# Reading a minibinder interface on a phage regulator

The surface this binder covers is a stretch of helices, mixing nonpolar, polar and charged side chains, on a phage transcriptional regulator from Megasphaera. The binder has 67 residues, with a leading loop and two helices joined by a connecting loop.

Target sequence, possibly one domain of the protein: MTSTEYLKLVYESEEKANMLLKEISQIQHDLLALNAIDYEKPRVSGGNGRNAMEDRIIGFLDKRDQMLREYLQTVNRPWEFKKLVECMDDERMQAIMKRHYLWHETWEKACEGICSDSWLRRKENGLRAQALEEFDKIFKKNKISSC

Starting binder: QRELTKEEKKFPPRWQVRHAKEIFKLAEELAEAVGDDGSGPTGELTAFLKAFAEAFQKRVLDDYDDD

Here is the predicted structure of the unmutated complex.
Amino acid sequence: MTSTEYLKLVYESEEKANMLLKEISQIQHDLLALNAIDYEKPRVSGGNGRNAMEDRIIGFLDKRDQMLREYLQTVNRPWEFKKLVECMDDERMQAIMKRHYLWHETWEKACEGICSDSWLRRKENGLRAQALEEFDKIFKKNKISSC
Amino acid sequence: QRELTKEEKKFPPRWQVRHAKEIFKLAEELAEAVGDDGSGPTGELTAFLKAFAEAFQKRVLDDYDDD
Repeated sequence: MTSTEYLKLVYESEEKANMLLKEISQIQHDLLALNAIDYEKPRVSGGNGRNAMEDRIIGFLDKRDQMLREYLQTVNRPWEFKKLVECMDDERMQAIMKRHYLWHETWEKACEGICSDSWLRRKENGLRAQALEEFDKIFKKNKISSC
Repeated sequence: QRELTKEEKKFPPRWQVRHAKEIFKLAEELAEAVGDDGSGPTGELTAFLKAFAEAFQKRVLDDYDDD
């Protein structure tokens, strides 16, 4: 995963968390209505005699568990991002990264009081470009060490 | 001209407080669905979710303790 792809996931984390919570809550409601815990108990058999209702309920349980793991990863992602950003030496870079990716301010708004908009928007030497380059270095360093 | 308020500068973002509470609620719902012996995949997931909820709630709500 590239740092650009990771930052997109951070930016989208609130919306995705809301969506996953809604879907998990719906599956939970459906499972409780069907008394799903009785179908979770171990069964004696090689699979013969299993009916379509039991297969459907087991499928719901598997989907819920998958969504729940993804949900927990999603809600934890802003904490991961914060730890990486705090490795940056320049507090201006830390501030604009947090303002944009955590508080969803535009890049223009995120840099208010820090630098001019024209300097920020310059692709090669702007504060935005420097922040993204520094984050990429930190991201690659931590990705390698976590292997 | 727009400055971040004290609340906007706090980490984690405010939407995380909602999810900390919802994770705890989900853990309680799963615990009610688990049988007396706590066995099976739902029992294992419930235990994991409880541990996650307690750790996450502590990180999130400790930063929002204004009282």

All structures here are models, so every effect on binding is a prediction rather than a measurement. Edits are always to the binder, and each variant is built on and compared with the current lead, initially the starting design.

## Variant 1

Q: What follows from R2Q+W15F, in the leading loop and first helix?

A: Predicted binding is reduced. Binder residue 2 trades its salt bridge with target Glu105 for a hydrogen bond to the target's Gly113 backbone. The smaller ring at 15 leaves target Ser13 and meets Ala17 and Val75, while binder Gln16 loses its backbone hydrogen bond to Val75. Either edit could be responsible.

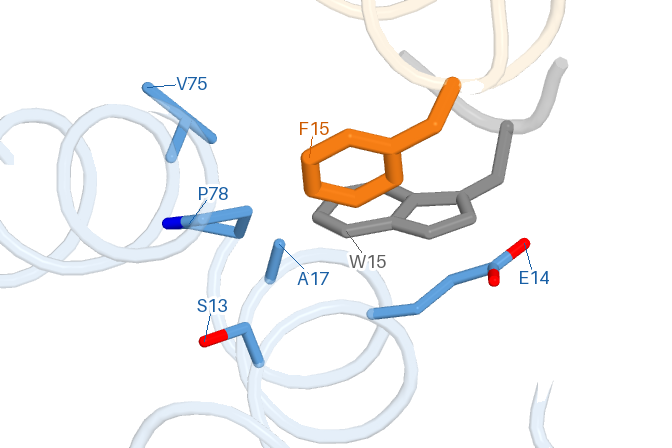
W15F near target Ser13, Glu14, Ala17, Val75 and Pro78, with the old side chain gray, the new one orange and target residues blue. In every panel, a dashed line is a polar contact in that particular model; the text follows the consensus of the predictions, so the two can differ.

## Variant 2

Q: How does R2K+F52L fare?

A: It is strongly disfavored by the calculation. The model cannot place this binder reliably, so its contacts are unknown. Lysine retains the charge at 2, whereas leucine may inadequately fill the space that second-helix Phe52 occupies against target Leu72, Val75 and Asn76.

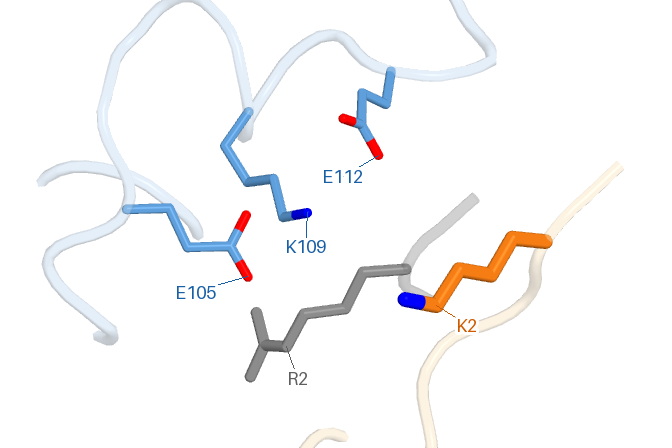
R2K laid onto the earlier pose, near target Glu105, Lys109 and Glu112.

## Variant 3

Q: What about the loop edits F11G+T42S?

A: Predicted binding is about unchanged, and the lead stays. Glycine gives up the ring's contacts with target Pro78, Trp79, Lys82 and Leu102, and residue 42 loses its hydrogen bond to target Arg64. A new salt bridge from binder Glu7 to target Arg99 may compensate.

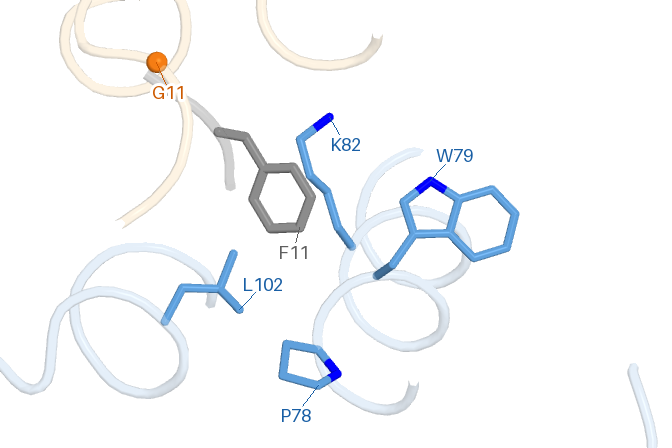
F11G beside target Pro78, Trp79, Lys82 and Leu102.

## Variant 4

Q: What does E8T+F11L+L49D do?

A: The predicted effect is strongly negative, and no dependable pose emerges. Binder Glu8 only grazes the target in the lead, and Phe11 has already been removed at little net cost. Suspicion falls on aspartate, which puts a charge where second-helix Leu49 meets nonpolar target Leu72.

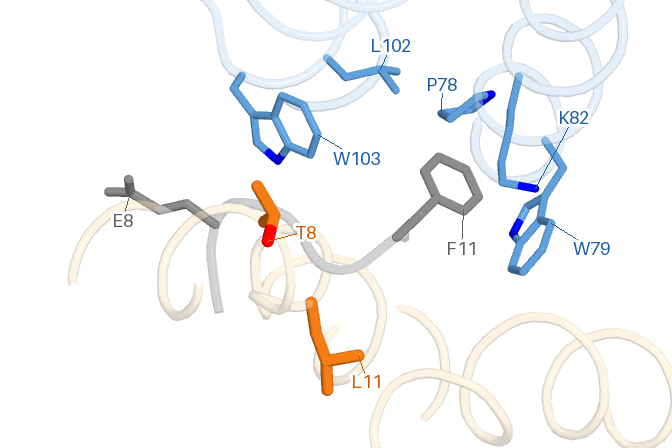
E8T and F11L laid onto the earlier pose, near target Pro78, Trp79, Lys82, Leu102 and Trp103.

## Variant 5

Q: And P12L+I23L, just before and within the first helix?

A: The calculation disfavors the pair, and its placement is uncertain. In the lead, binder Pro12 rests against target Trp79, and Ile23 against target Tyr71 and Leu72. Both replacements are nonpolar, so shape or the loss of proline's rigidity may matter.

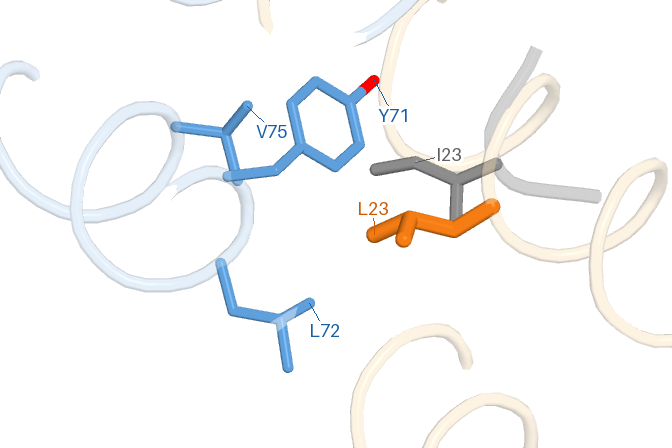
I23L near target Tyr71, Leu72 and Val75.

## Variant 6

Q: What happens with Q16M+L30M in the first helix?

A: Predicted binding improves, making this the current lead. Residue 16 gives up hydrogen bonds to the target's Val75 backbone and Trp79, lying instead against Pro78 and Trp79. Binder Met30 settles against target Arg64 and Leu68, which leucine only brushed. Flexible nonpolar chains plausibly suit both sites, though their contributions are not separated.

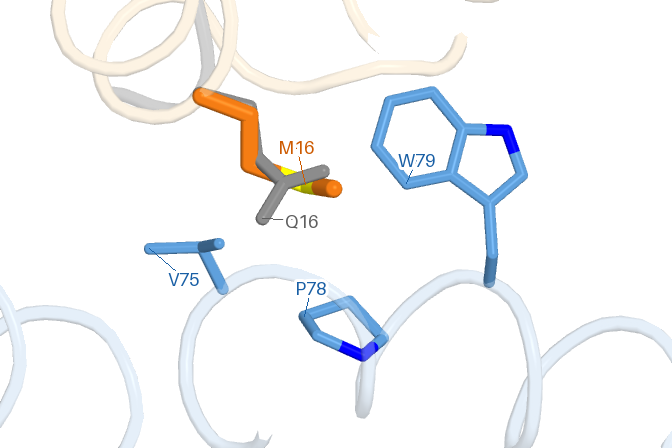
Q16M with target Val75, Pro78 and Trp79.

## Variant 7

Q: How do the loops respond to E3L+E7G+T42S?

A: The predicted effect is positive, and all three edits carry forward. Binder Ser42 hydrogen-bonds to target Arg64 and Asp65, which threonine scarcely reaches in the preceding lead. Leu3 grazes target Glu91 and Arg92, and position 7 has no lasting contact before or after. The serine may help, but it made no such bonds in variant 3.

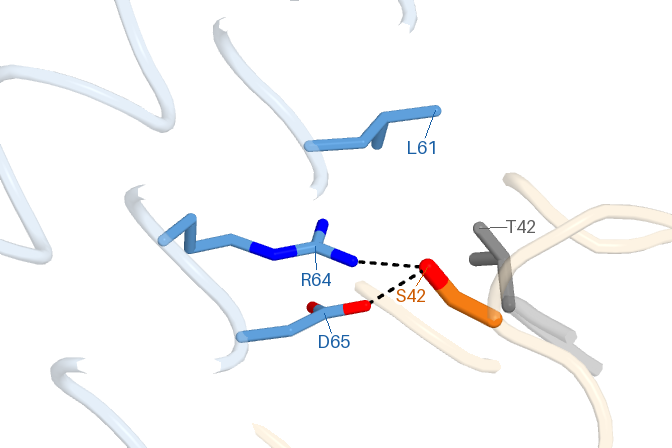
T42S with target Leu61, Arg64 and Asp65.

## Variant 8

Q: What comes of two loop tryptophans, F11W+S42W?

A: This variant is disfavored by the calculation. Binder Trp11 keeps most of phenylalanine's neighbors but loses target Trp103. Trp42 leans against target Leu61 and Asp65, forfeiting serine's hydrogen bonds. The added bulk apparently fails to repay these losses.

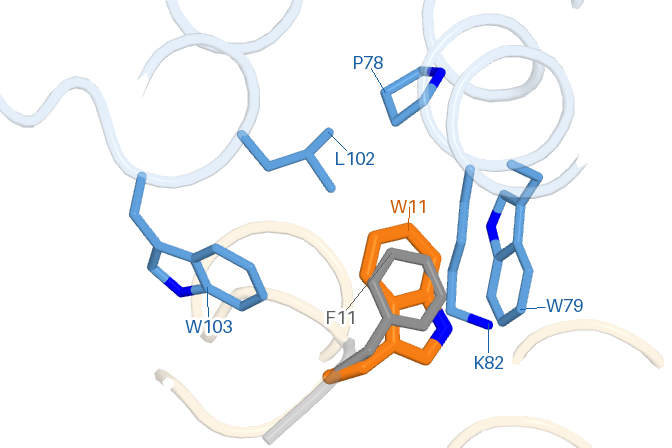
F11W among target Pro78, Trp79, Lys82, Leu102 and Trp103.

## Variant 9

Q: Where does L3K+P41T+F52R take the design?

A: Predicted binding falls sharply. The binder shifts, its residue 52 leaves target Leu72 and Val75, and residue 41 leaves target Leu61. Position 3 remains marginal. Charged arginine is a likely mismatch for that nonpolar patch, although the proline's loss could also contribute.

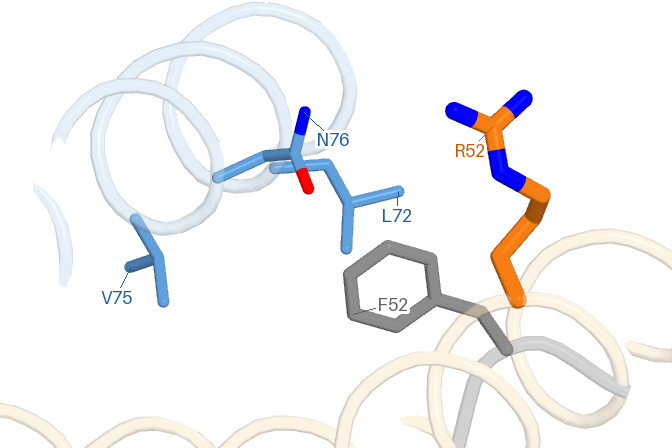
F52R near target Leu72, Val75 and Asn76.

## Variant 10

Q: What is the result of W15H+E22M in the first helix?

A: The calculation strongly disfavors it. Binder His15 hydrogen-bonds to the target's Leu102 backbone but loses Ser13 and Pro78. Met22 meets target Leu21 as glutamate did, while binder His19, Leu26 and Met30 each lose contact area. Tryptophan's broad ring may help seat this helix.

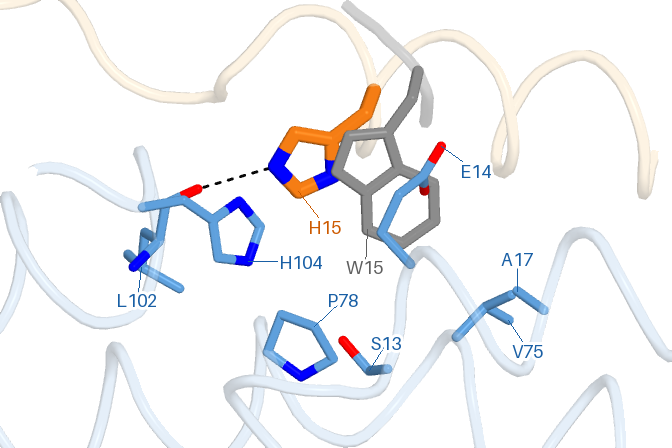
W15H with target Ser13, Glu14, Ala17, Val75, Pro78, Leu102 and His104.

## Variant 11

Q: What about F24V+F56Y, one edit in each helix?

A: It is favored by the calculation and becomes the current lead. Binder Tyr56 keeps the ring against target Val75 and Trp79, and its hydroxyl allows a hydrogen bond to the Val75 backbone. Position 24 has no persistent target contact either way, so any contribution there is probably indirect.

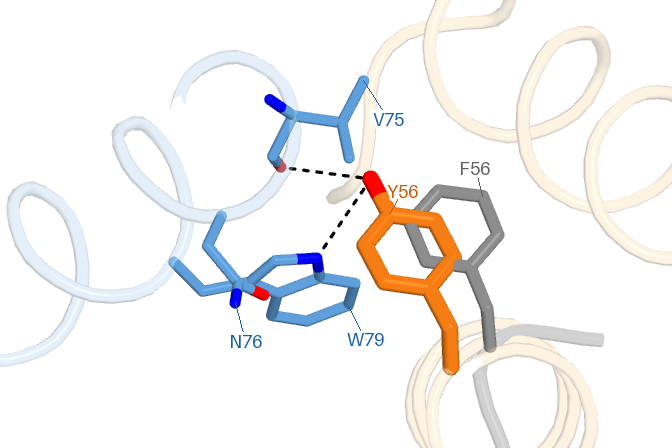
F56Y beside target Val75, Asn76 and Trp79.

## Variant 12

Q: What does P12V+M30L bring?

A: A large reduction in predicted binding. Binder Leu30 only skims target Arg64 and Leu68. Val12 still meets target Trp79 and adds Lys82, but neighboring binder Phe11 loses Trp79, Lys82 and Leu102. Proline may hold this loop in shape, while methionine offers reach.

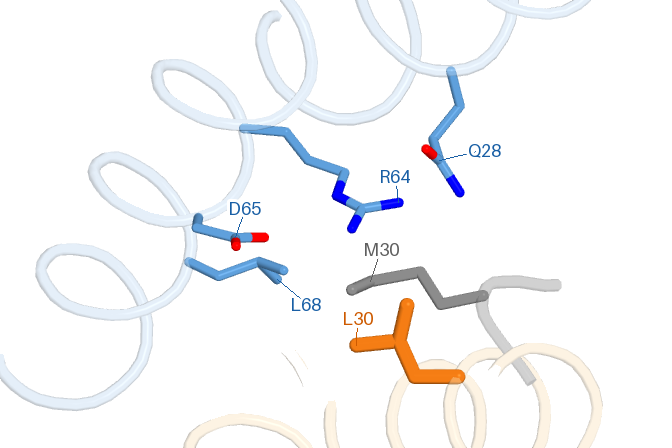
M30L near target Gln28, Arg64, Asp65 and Leu68.

## Variant 13

Q: How does the second helix take F48E+D63E?

A: Predicted binding holds roughly level, so neither edit is kept. Binder residue 48 loses target Leu72, while the longer Glu63 stays against target Trp79 and gains a salt bridge to Lys82. The effects may cancel, or both may be small.

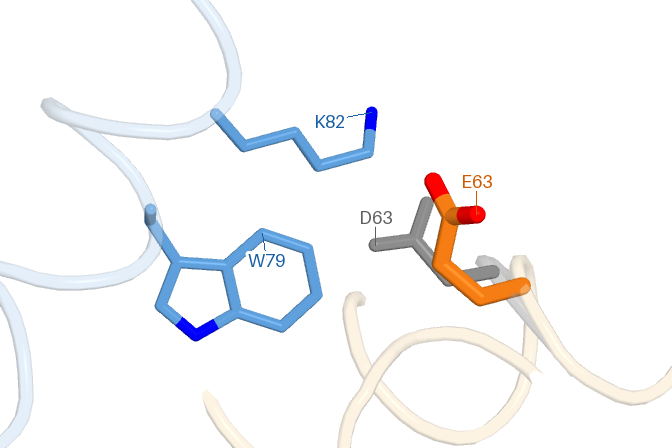
D63E with target Trp79 and Lys82.

## Variant 14

Q: What follows from L4K+S42W+L49A?

A: The predicted effect is heavily negative. Binder residue 4 loses a faint contact, and Trp42 again sacrifices the hydrogen bonds to target Arg64 and Asp65. Ala49 loses target Leu72 and hardly reaches Leu68. Together with variant 4, this suggests position 49 needs nonpolar bulk.

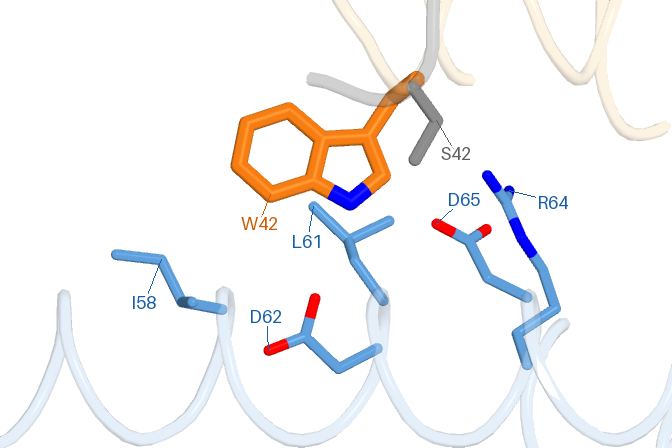
S42W near target Ile58, Leu61, Asp62, Arg64 and Asp65.

## Variant 15

Q: And F11K+E22L?

A: Predicted binding is greatly reduced. Binder Lys11 abandons the target's Pro78, Trp79, Lys82 and Leu102, while Leu22 still meets target Leu21. Binder Met16, Met30 and Ser42 also lose contacts. Because glycine at 11 was tolerated, the missing ring is an incomplete explanation; the added charge or the loss of Glu22 may matter.

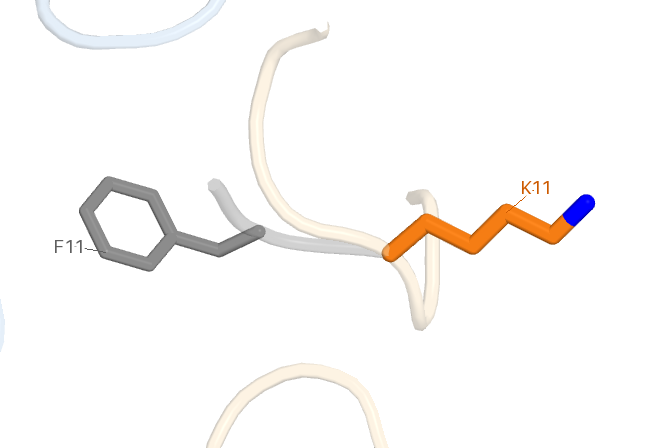
F11K with the old binder laid onto the new pose, and no target residue close enough to draw.

## Variant 16

Q: What does K10H+D63G change?

A: The calculation is essentially indifferent, and the lead stands. Binder position 10 grazes target Trp103 with either side chain. Gly63 gives up target Trp79, suggesting that this contact near the binder's end contributes little.

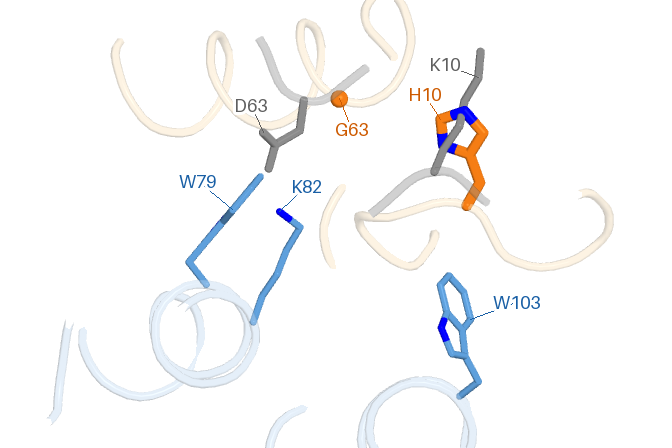
K10H and D63G near target Trp79, Lys82 and Trp103.

## Variant 17

Q: How does M16I+E29N fare in the first helix?

A: Predicted binding stays about the same, and the pair is not adopted. Binder Ile16 covers target Pro78 and Trp79 as methionine does, so either nonpolar shape seems acceptable. Asn29 gains a hydrogen bond to target Gln28 without evident benefit, perhaps because water competes for such bonds.

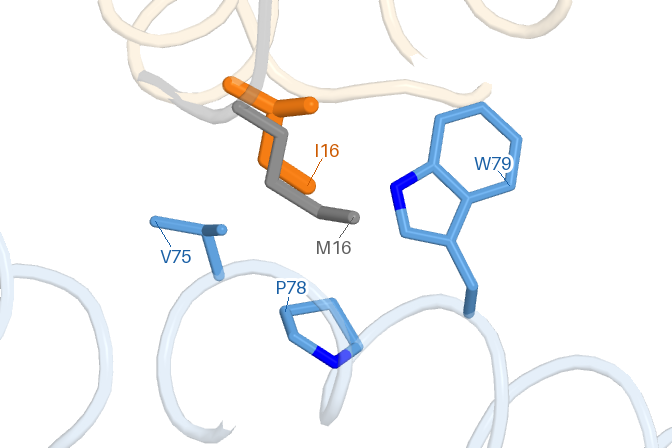
M16I with target Val75, Pro78 and Trp79.

## Variant 18

Q: What happens with F11Y+R59F?

A: The predicted effect is negative. Binder Tyr11 leaves phenylalanine's site and only brushes target Trp103. In the second helix, Phe59 meets target Trp79 and Lys83 but cannot make arginine's hydrogen bond to Asn76, and binder Phe52 loses target Val75. Either edit could explain the decline.

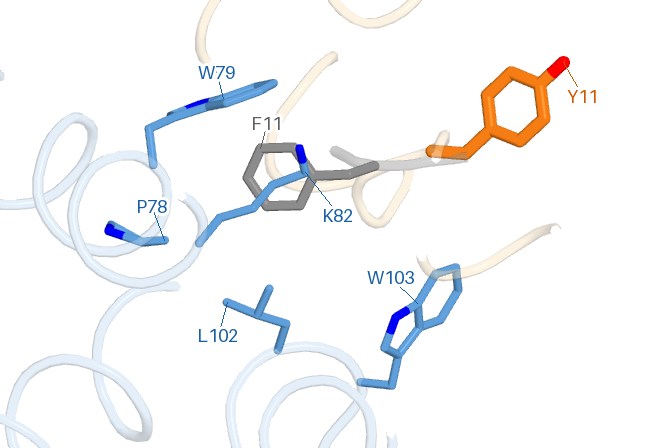
F11Y near target Pro78, Trp79, Lys82, Leu102 and Trp103.

## Variant 19

Q: What is the effect of I23L+Y56F?

A: Predicted binding is effectively unchanged, so the lead is retained. Binder Leu23 keeps target Tyr71, and Phe56 keeps target Val75 and Trp79 without the hydrogen bond. This weakens the case for the hydroxyl in variant 11 and points toward P12L as the problem in variant 5.

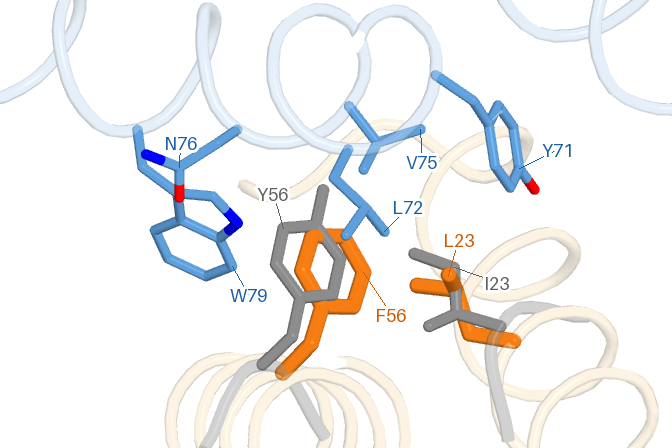
Y56F and I23L with target Tyr71, Leu72, Val75, Asn76 and Trp79.

## What this target wants

The best design is variant 11, carrying E3L+E7G+Q16M+F24V+L30M+T42S+F56Y. Its predicted binding is far better than the starting design's, and its interface is modeled with confidence.

Final binder: QRLLTKGEKKFPPRWMVRHAKEIVKLAEEMAEAVGDDGSGPSGELTAFLKAFAEAYQKRVLDDYDDD

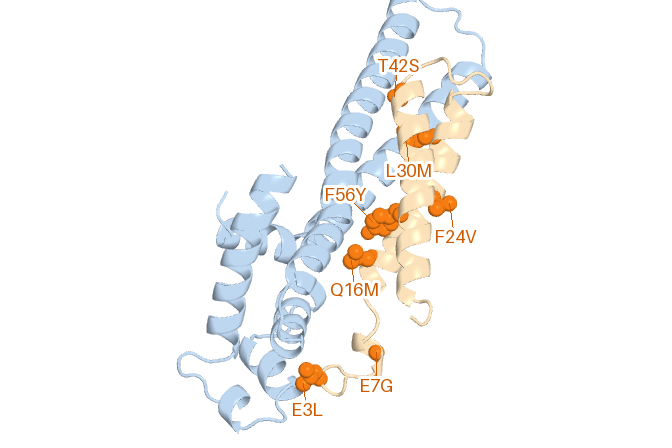
The final complex, with the target pale blue, the binder pale orange and side chains that differ from the start as orange spheres.

Since every variant combines edits, preferences at single positions are inferences. The predictions favor nonpolar coverage of target Leu68, Leu72, Val75, Pro78 and Trp79. On the binder, that means leucine at 49, phenylalanine at 52, an aromatic ring at 56, methionine or isoleucine at 16, and methionine at 30. Trp15 and Pro12 appear worth keeping, and no tested replacement clearly improves on Phe11.

Among polar binder residues, the predictions favor small Ser42 beside target Arg64 and Asp65, and retaining Glu22 and Arg59. Binder Arg18 and His19 hydrogen-bond to target Asn18 but remain untested. Positions 10, 48 and 63 look more forgiving.

The predictions argue against charged or smaller side chains at 49 and 52, smaller rings at 15, tryptophan at 42, and replacing Pro12. They also caution against trusting an extra hydrogen bond or salt bridge alone, since several appear without any gain in predicted binding.